The starting design was a nanobody that sat against the strands and neighbouring loops of the FHA-like domain of mouse aprataxin and PNK-like factor.

Target sequence: MPSDFFLQPLDGGPRVPVGPGQTVIGRGPLLGITDKRVSRRHAILEVVDSQLRIKPIHRNPCFYQSSEKSQHSPMETQVWSQLHPGDSFSLLLDKYAFRVFSAESEVE

Starting nanobody: QLQLVESGGGLVQAGGSMRLSCAASRNIKKAEMGWHRQAPGKQRELVAKIFFGWTEYADSVKGRFTISRDNTKNTVYLQMNSLKVEDTAVYYCAAYSPRGDLTYWGQGTQVTVSS

Predicted complex (target, then binder):
């Protein structure tokens, strides 16, 4: 199944495809994170109906920055937030940040 | 098909400025776009990228070049200031897939910086 979304690590490296349904993210091989400040089960990504949303599930917050704003803000834990193409989120305040790309951003 | 047409290149003195334009045949508002260049005898290199409000630059051009776009005109720009002889190259406008692969590029425009 082709992925509807990809995550670009802002510190470089290859884009990570996000498959349909739920994907647990955090410390581990998927995102290449070894930092113990990031939980192995830090947030859940969900792709449904061609939309991507994120739910932080650890007491340490995730952070959000829309493509239209220069500042980022903490996400409420256990609450789903929608991510649009061009938005960014991070698993720590200024580290492990990802920019969201979608298939609709492709020019084909 | 997306078509990209570069313009604005030419001859310019070192220390001068030049603005390149890239006209796109389709809506590029949601697309990742960029500029690459290829100097004689060298590999093509990334110069700048733009995606929504995000920009990225090669170290060699930071502070001197600015990428921008006008979505109402489907046009991407590269403003080049404080030009150096080393900036001499063919400059290509590019579009990228969501995976980050280069998928479209134009025919290029020559920029020649004279001392």

Residues are numbered sequentially along each chain, without an antibody scheme. All structures were predicted, and all binding outcomes were computed from them rather than measured.

The nanobody's CDR2 presented an aromatic cluster. Phe51 lay against target Pro85, Gly86, Arg99, Phe101 and Ser105, Phe52 against target Ser67, Pro85 and Gly86, and Trp54 against target Gln65 and Arg99. In CDR1, Lys30 and Glu32 formed salt bridges with target Glu104 and Arg15, respectively. In CDR3, Pro98 and the binder's own Arg99 met target Phe6. Each mutant was made from, and compared with, the best design so far, called the baseline.

When Phe52 to Met in CDR2 was combined with Tyr104 to Trp in CDR3, predicted binding got far worse. Phe52 had covered target loop residues, whereas Tyr104 had no consistent partner. The mutant could not be placed reliably on the target. Losing the flat ring at 52 is a plausible cause, but the edits were not separated.

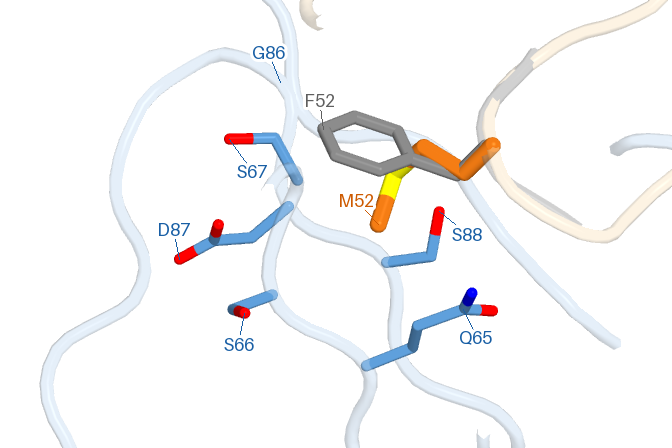
Phe52 to Met near target Ser67 and Gly86, with the old binder overlaid on the new pose, the old side chain gray, the new one orange and target residues blue. Only one of the repeated predictions is pictured each time, with dashes for its possible hydrogen bonds; only those that persist from model to model count as bonds in the text.

The affinity of the CDR3 mutant carrying Pro98 to Val and Gly100 to Arg was estimated to be far below the baseline's. Pro98 had nestled among target Phe6, Ser102, Ala103 and Glu106, while Gly100 grazed target Arg15. No dependable pose emerged. Branched valine may have fitted poorly, or the new arginine may have repelled Arg15.

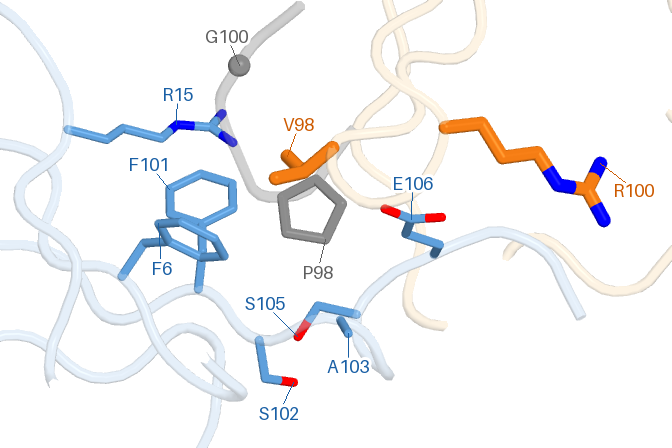
Pro98 to Val and Gly100 to Arg, with target Phe6, Arg15 and Glu106.

Next, Phe51 to Val was examined, and it greatly diminished predicted binding. The CDR2 ring had spanned the target surface from Pro85 to Phe101, and without it the binder's placement became uncertain. Valine is also hydrophobic, but was probably too short to fill that space.

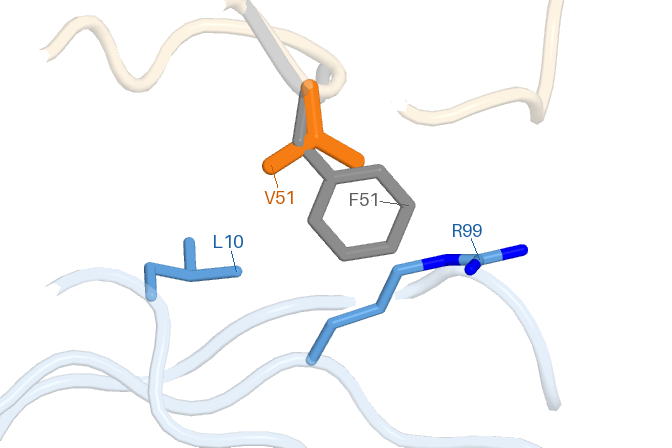
Phe51 to Val near target Leu10 and Arg99, with the old binder overlaid on the new pose.

For Pro98 to Ala with Thr103 to Ile, both in CDR3, computed affinity improved greatly. Ala98 kept proline's neighbours and its backbone hydrogen bond to target Arg15, adding contact with target Phe101 and a backbone hydrogen bond to target Glu106. Unlike proline, alanine has a backbone NH to donate, which may have helped. However, Ile103 brushed target Val107 where threonine had made no stable contact, so neither edit alone can take the credit. Both entered the baseline.

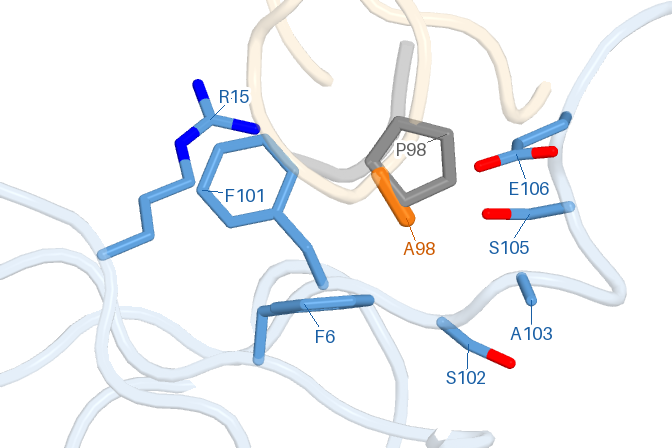
Pro98 to Ala among target Phe6, Arg15, Phe101 and Glu106.

With Ala98 to Asp and Arg99 to Tyr, the binder was predicted to grip the target far less well. Both original CDR3 residues had rested against target Phe6, and the mutant had no trustworthy pose. Burying a carboxylate beside aromatic rings is generally costly, though the loss of arginine could also have been responsible.

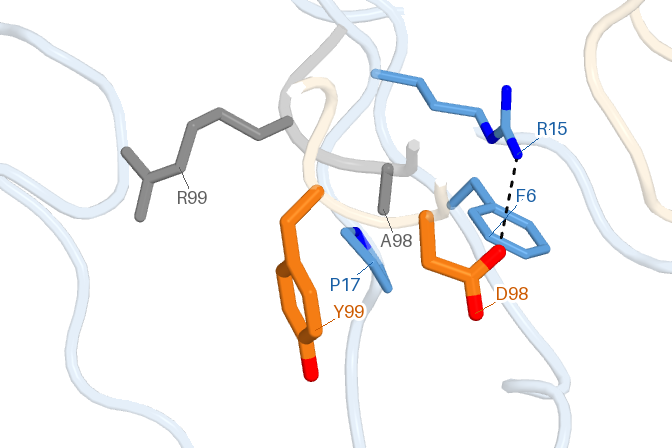
Ala98 to Asp and Arg99 to Tyr near target Phe6, Arg15 and Pro17, with the old binder overlaid on the new pose.

When it came to Lys30 to His in CDR1, modelled binding stayed about where it was. Histidine no longer leaned on target Ser105 but kept the backbone hydrogen bond to it, an interaction that needs no particular side chain. The baseline kept lysine.

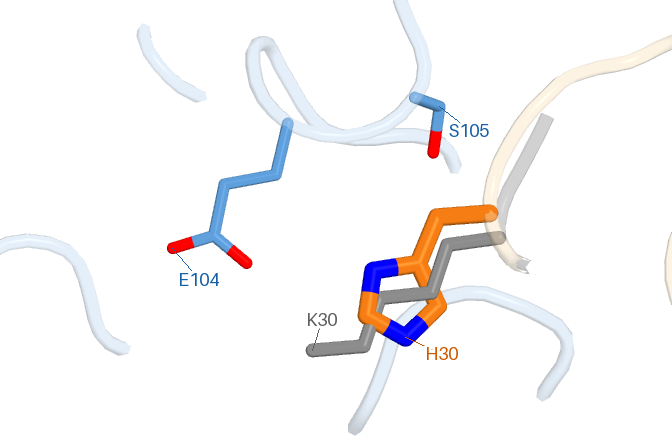
Lys30 to His beside target Glu104 and Ser105.

The mutant combining Ala98 to Asp with Ile103 to Trp had a far lower estimated affinity than the baseline. It could not be positioned with confidence, so its contacts were unknown. Aspartate may again have been unsuited to alanine's site near target Phe6 and acidic Glu106, or tryptophan too bulky where isoleucine had skimmed target Val107.

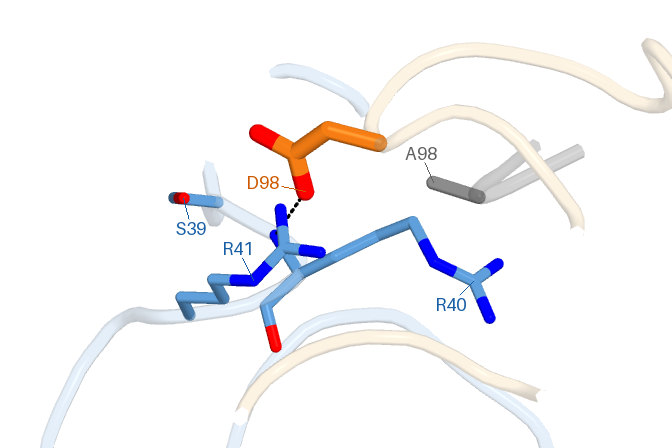
Ala98 to Asp near target Ser39, Arg40 and Arg41, with the old binder overlaid on the new pose.

Lys30 to Asn was examined next, and left predicted binding essentially unaffected. Asparagine stayed against target Ser105 but lost the backbone hydrogen bond, while binder Gly53 and Trp54 reached target Lys69. Together with histidine, this suggested a tolerant position. The baseline was unchanged.

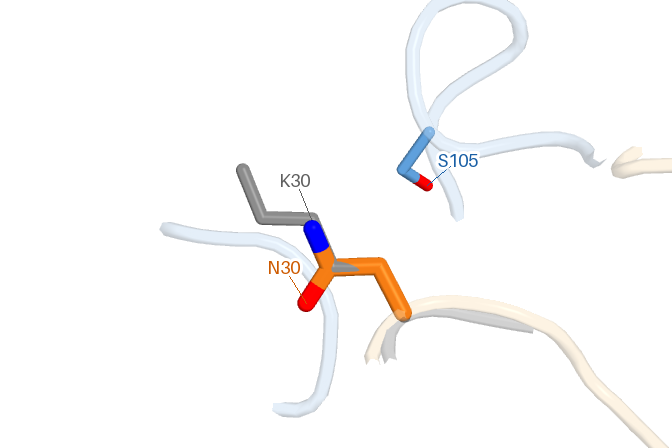
Lys30 to Asn beside target Ser105.

For Ala98 to Ile, computed affinity fell below the baseline's. Isoleucine kept all of alanine's partners, including the backbone hydrogen bonds to target Arg15 and Glu106, so the contacts did not explain the decline. A larger, branched side chain may have strained the CDR3 loop.

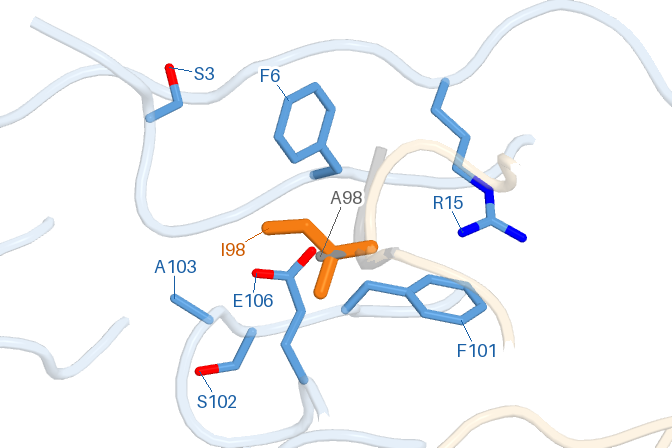
Ala98 to Ile among target Phe6, Arg15, Phe101 and Glu106.

With Phe51 to His, the binder was expected to hold the target less well. Histidine still met target Phe101 but lost Pro85, Gly86 and Arg99, and binder Trp54 exchanged target Gln65 for Leu10 and Ser88. Like valine, the smaller and more polar ring apparently could not replace phenylalanine's broad nonpolar face.

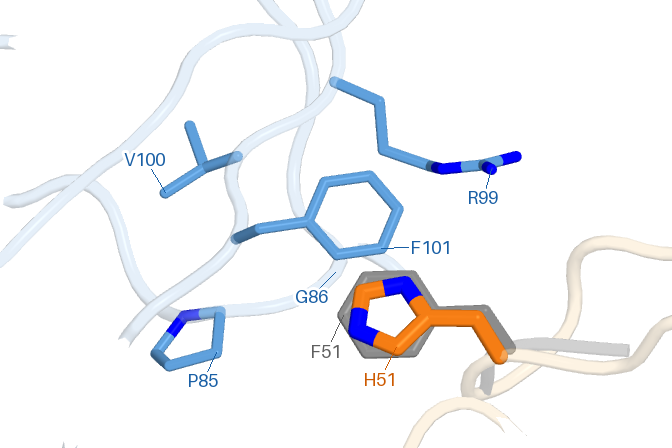
Phe51 to His with target Pro85, Gly86, Arg99 and Phe101.

As for Ser97 to Thr in CDR3, predicted binding hardly moved. Serine had only grazed target Arg15 and Glu106, whereas threonine made a backbone hydrogen bond to Arg15. Binder Asn27 also engaged target Glu108, but binder Ala98 lost its bond to Glu106 and framework Leu2 left target Val107. Gains and losses may have cancelled, and serine stayed.

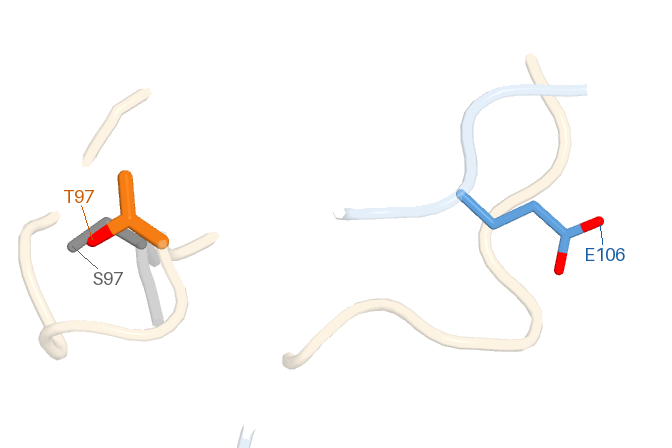
Ser97 to Thr beside target Glu106.

The Leu102 to Val mutant's affinity was estimated to be slightly higher than the baseline's. Neither side chain at this CDR3 position touched the target consistently, so the contacts offered no explanation. The edit was carried forward.

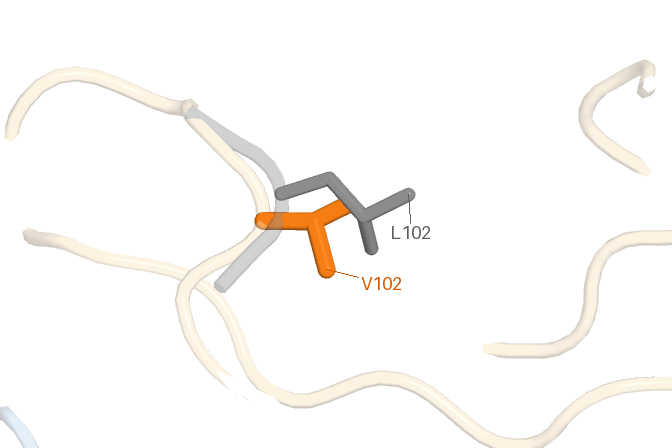
Leu102 to Val, with no target residue close enough to be drawn.

Trp54 to Tyr in CDR2 and Arg99 to Tyr in CDR3 were examined together, and sharply diminished modelled binding. Trp54 had lain against target Gln65 and Arg99 and hydrogen bonded to the target's Gly86 backbone, while binder Arg99 had met target Phe6. No reliable pose remained. Tyrosine may not have reproduced the indole's reach, but either edit could have caused the loss.

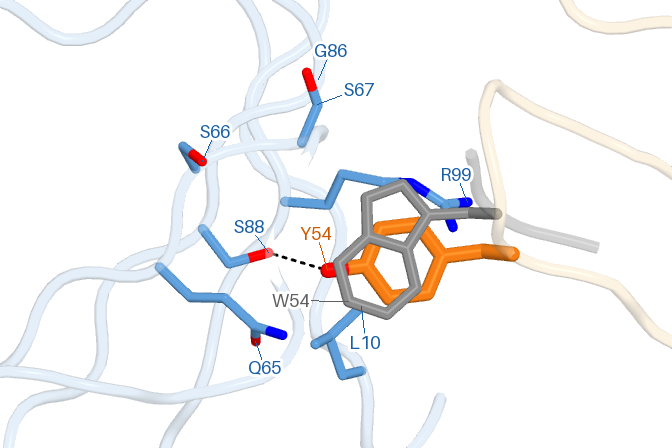
Trp54 to Tyr with target Gln65, Gly86 and Arg99.

For Ala31 to Gln in CDR1 with Arg99 to Met in CDR3, computed affinity dropped far below the baseline's. Glutamine kept alanine's faint contact with target Ser105 but not with Val107, and methionine still met target Phe6. Binder Gln1 and Arg26 gained contacts near the target's C terminus, while binder Ala98 lost its bond to target Glu106. Either added bulk at 31 or lost charge at 99 may have disturbed the fit.

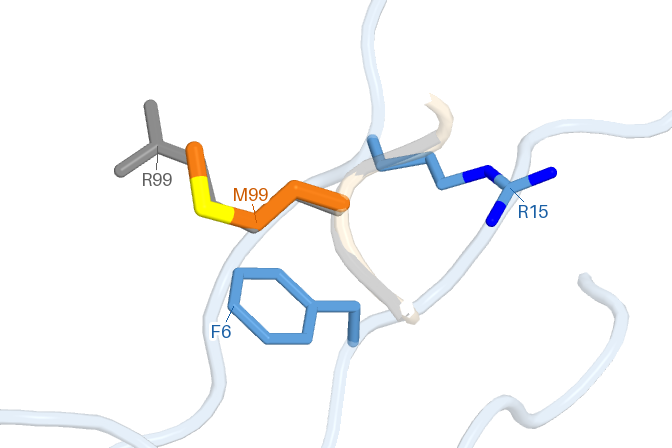
Arg99 to Met beside target Phe6 and Arg15.

With Arg26 to Lys in CDR1, the binder was predicted to grip slightly better. Lysine preserved the positive charge and the contact with target Val107, and added a hydrogen bond to the backbone of target Glu108. That bond plausibly supplied the small gain, and Lys26 joined the baseline.

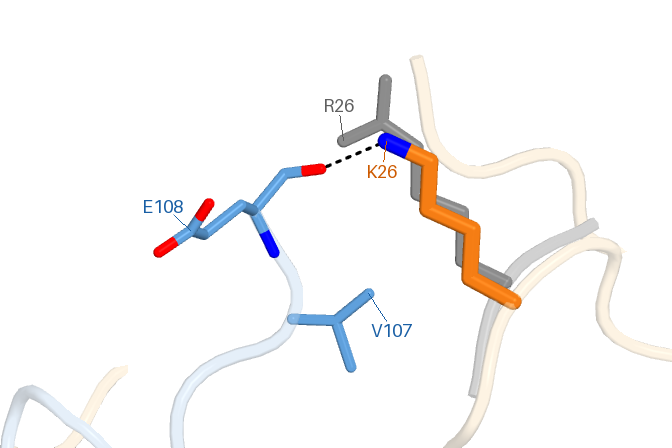
Arg26 to Lys beside target Val107 and Glu108.

When it came to Arg99 to Leu in CDR3, predicted binding got far worse. Leucine still touched target Phe6, but among other shifts, binder Ala98 lost target Phe101 and Ser102, and binder Lys30 no longer leaned on target Ser105. This single edit suggested that arginine's charge or length mattered beyond simple contact with Phe6, consistent with the tyrosine and methionine mutants.

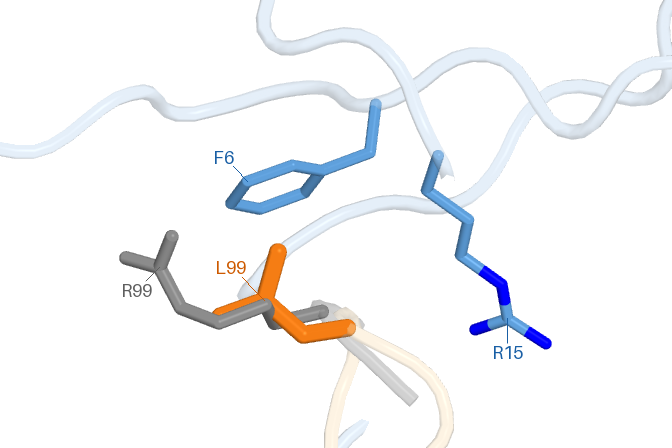
Arg99 to Leu beside target Phe6 and Arg15.

The best design overall carried Arg26 to Lys, Pro98 to Ala, Leu102 to Val and Thr103 to Ile. Its predicted binding was far better than the starting design's, although its interface was modelled with only moderate confidence.

Final nanobody: QLQLVESGGGLVQAGGSMRLSCAASKNIKKAEMGWHRQAPGKQRELVAKIFFGWTEYADSVKGRFTISRDNTKNTVYLQMNSLKVEDTAVYYCAAYSARGDVIYWGQGTQVTVSS

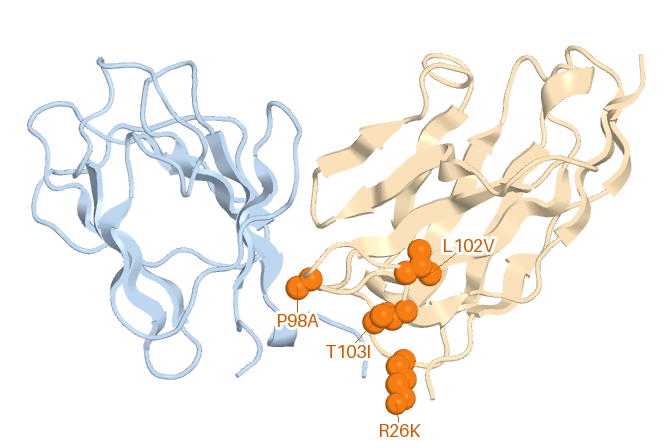
The whole final complex, with the target pale blue, the binder pale orange and side chains that differ from the start as orange spheres.

Against this target, the predictions favor an aromatic CDR2 covering target Pro85, Gly86, Arg99 and Phe101. The evidence is clearest for binder Phe51, since Phe52 and Trp54 were changed only alongside other residues. In CDR3, they favor a small alanine at 98, with its backbone bonded to target Arg15 and Glu106, followed by arginine at 99 against target Phe6. Binder Lys26 and Val102 offer slight gains, while Ile103's own contribution is unresolved. Binder Glu32 pairs with target Arg15 but was never varied, and positions 30 and 97 tolerate the polar replacements tried. The predictions argue against a smaller or more polar side chain at 51, branched bulk and probably negative charge at 98, and a neutral hydrophobic replacement for arginine at 99.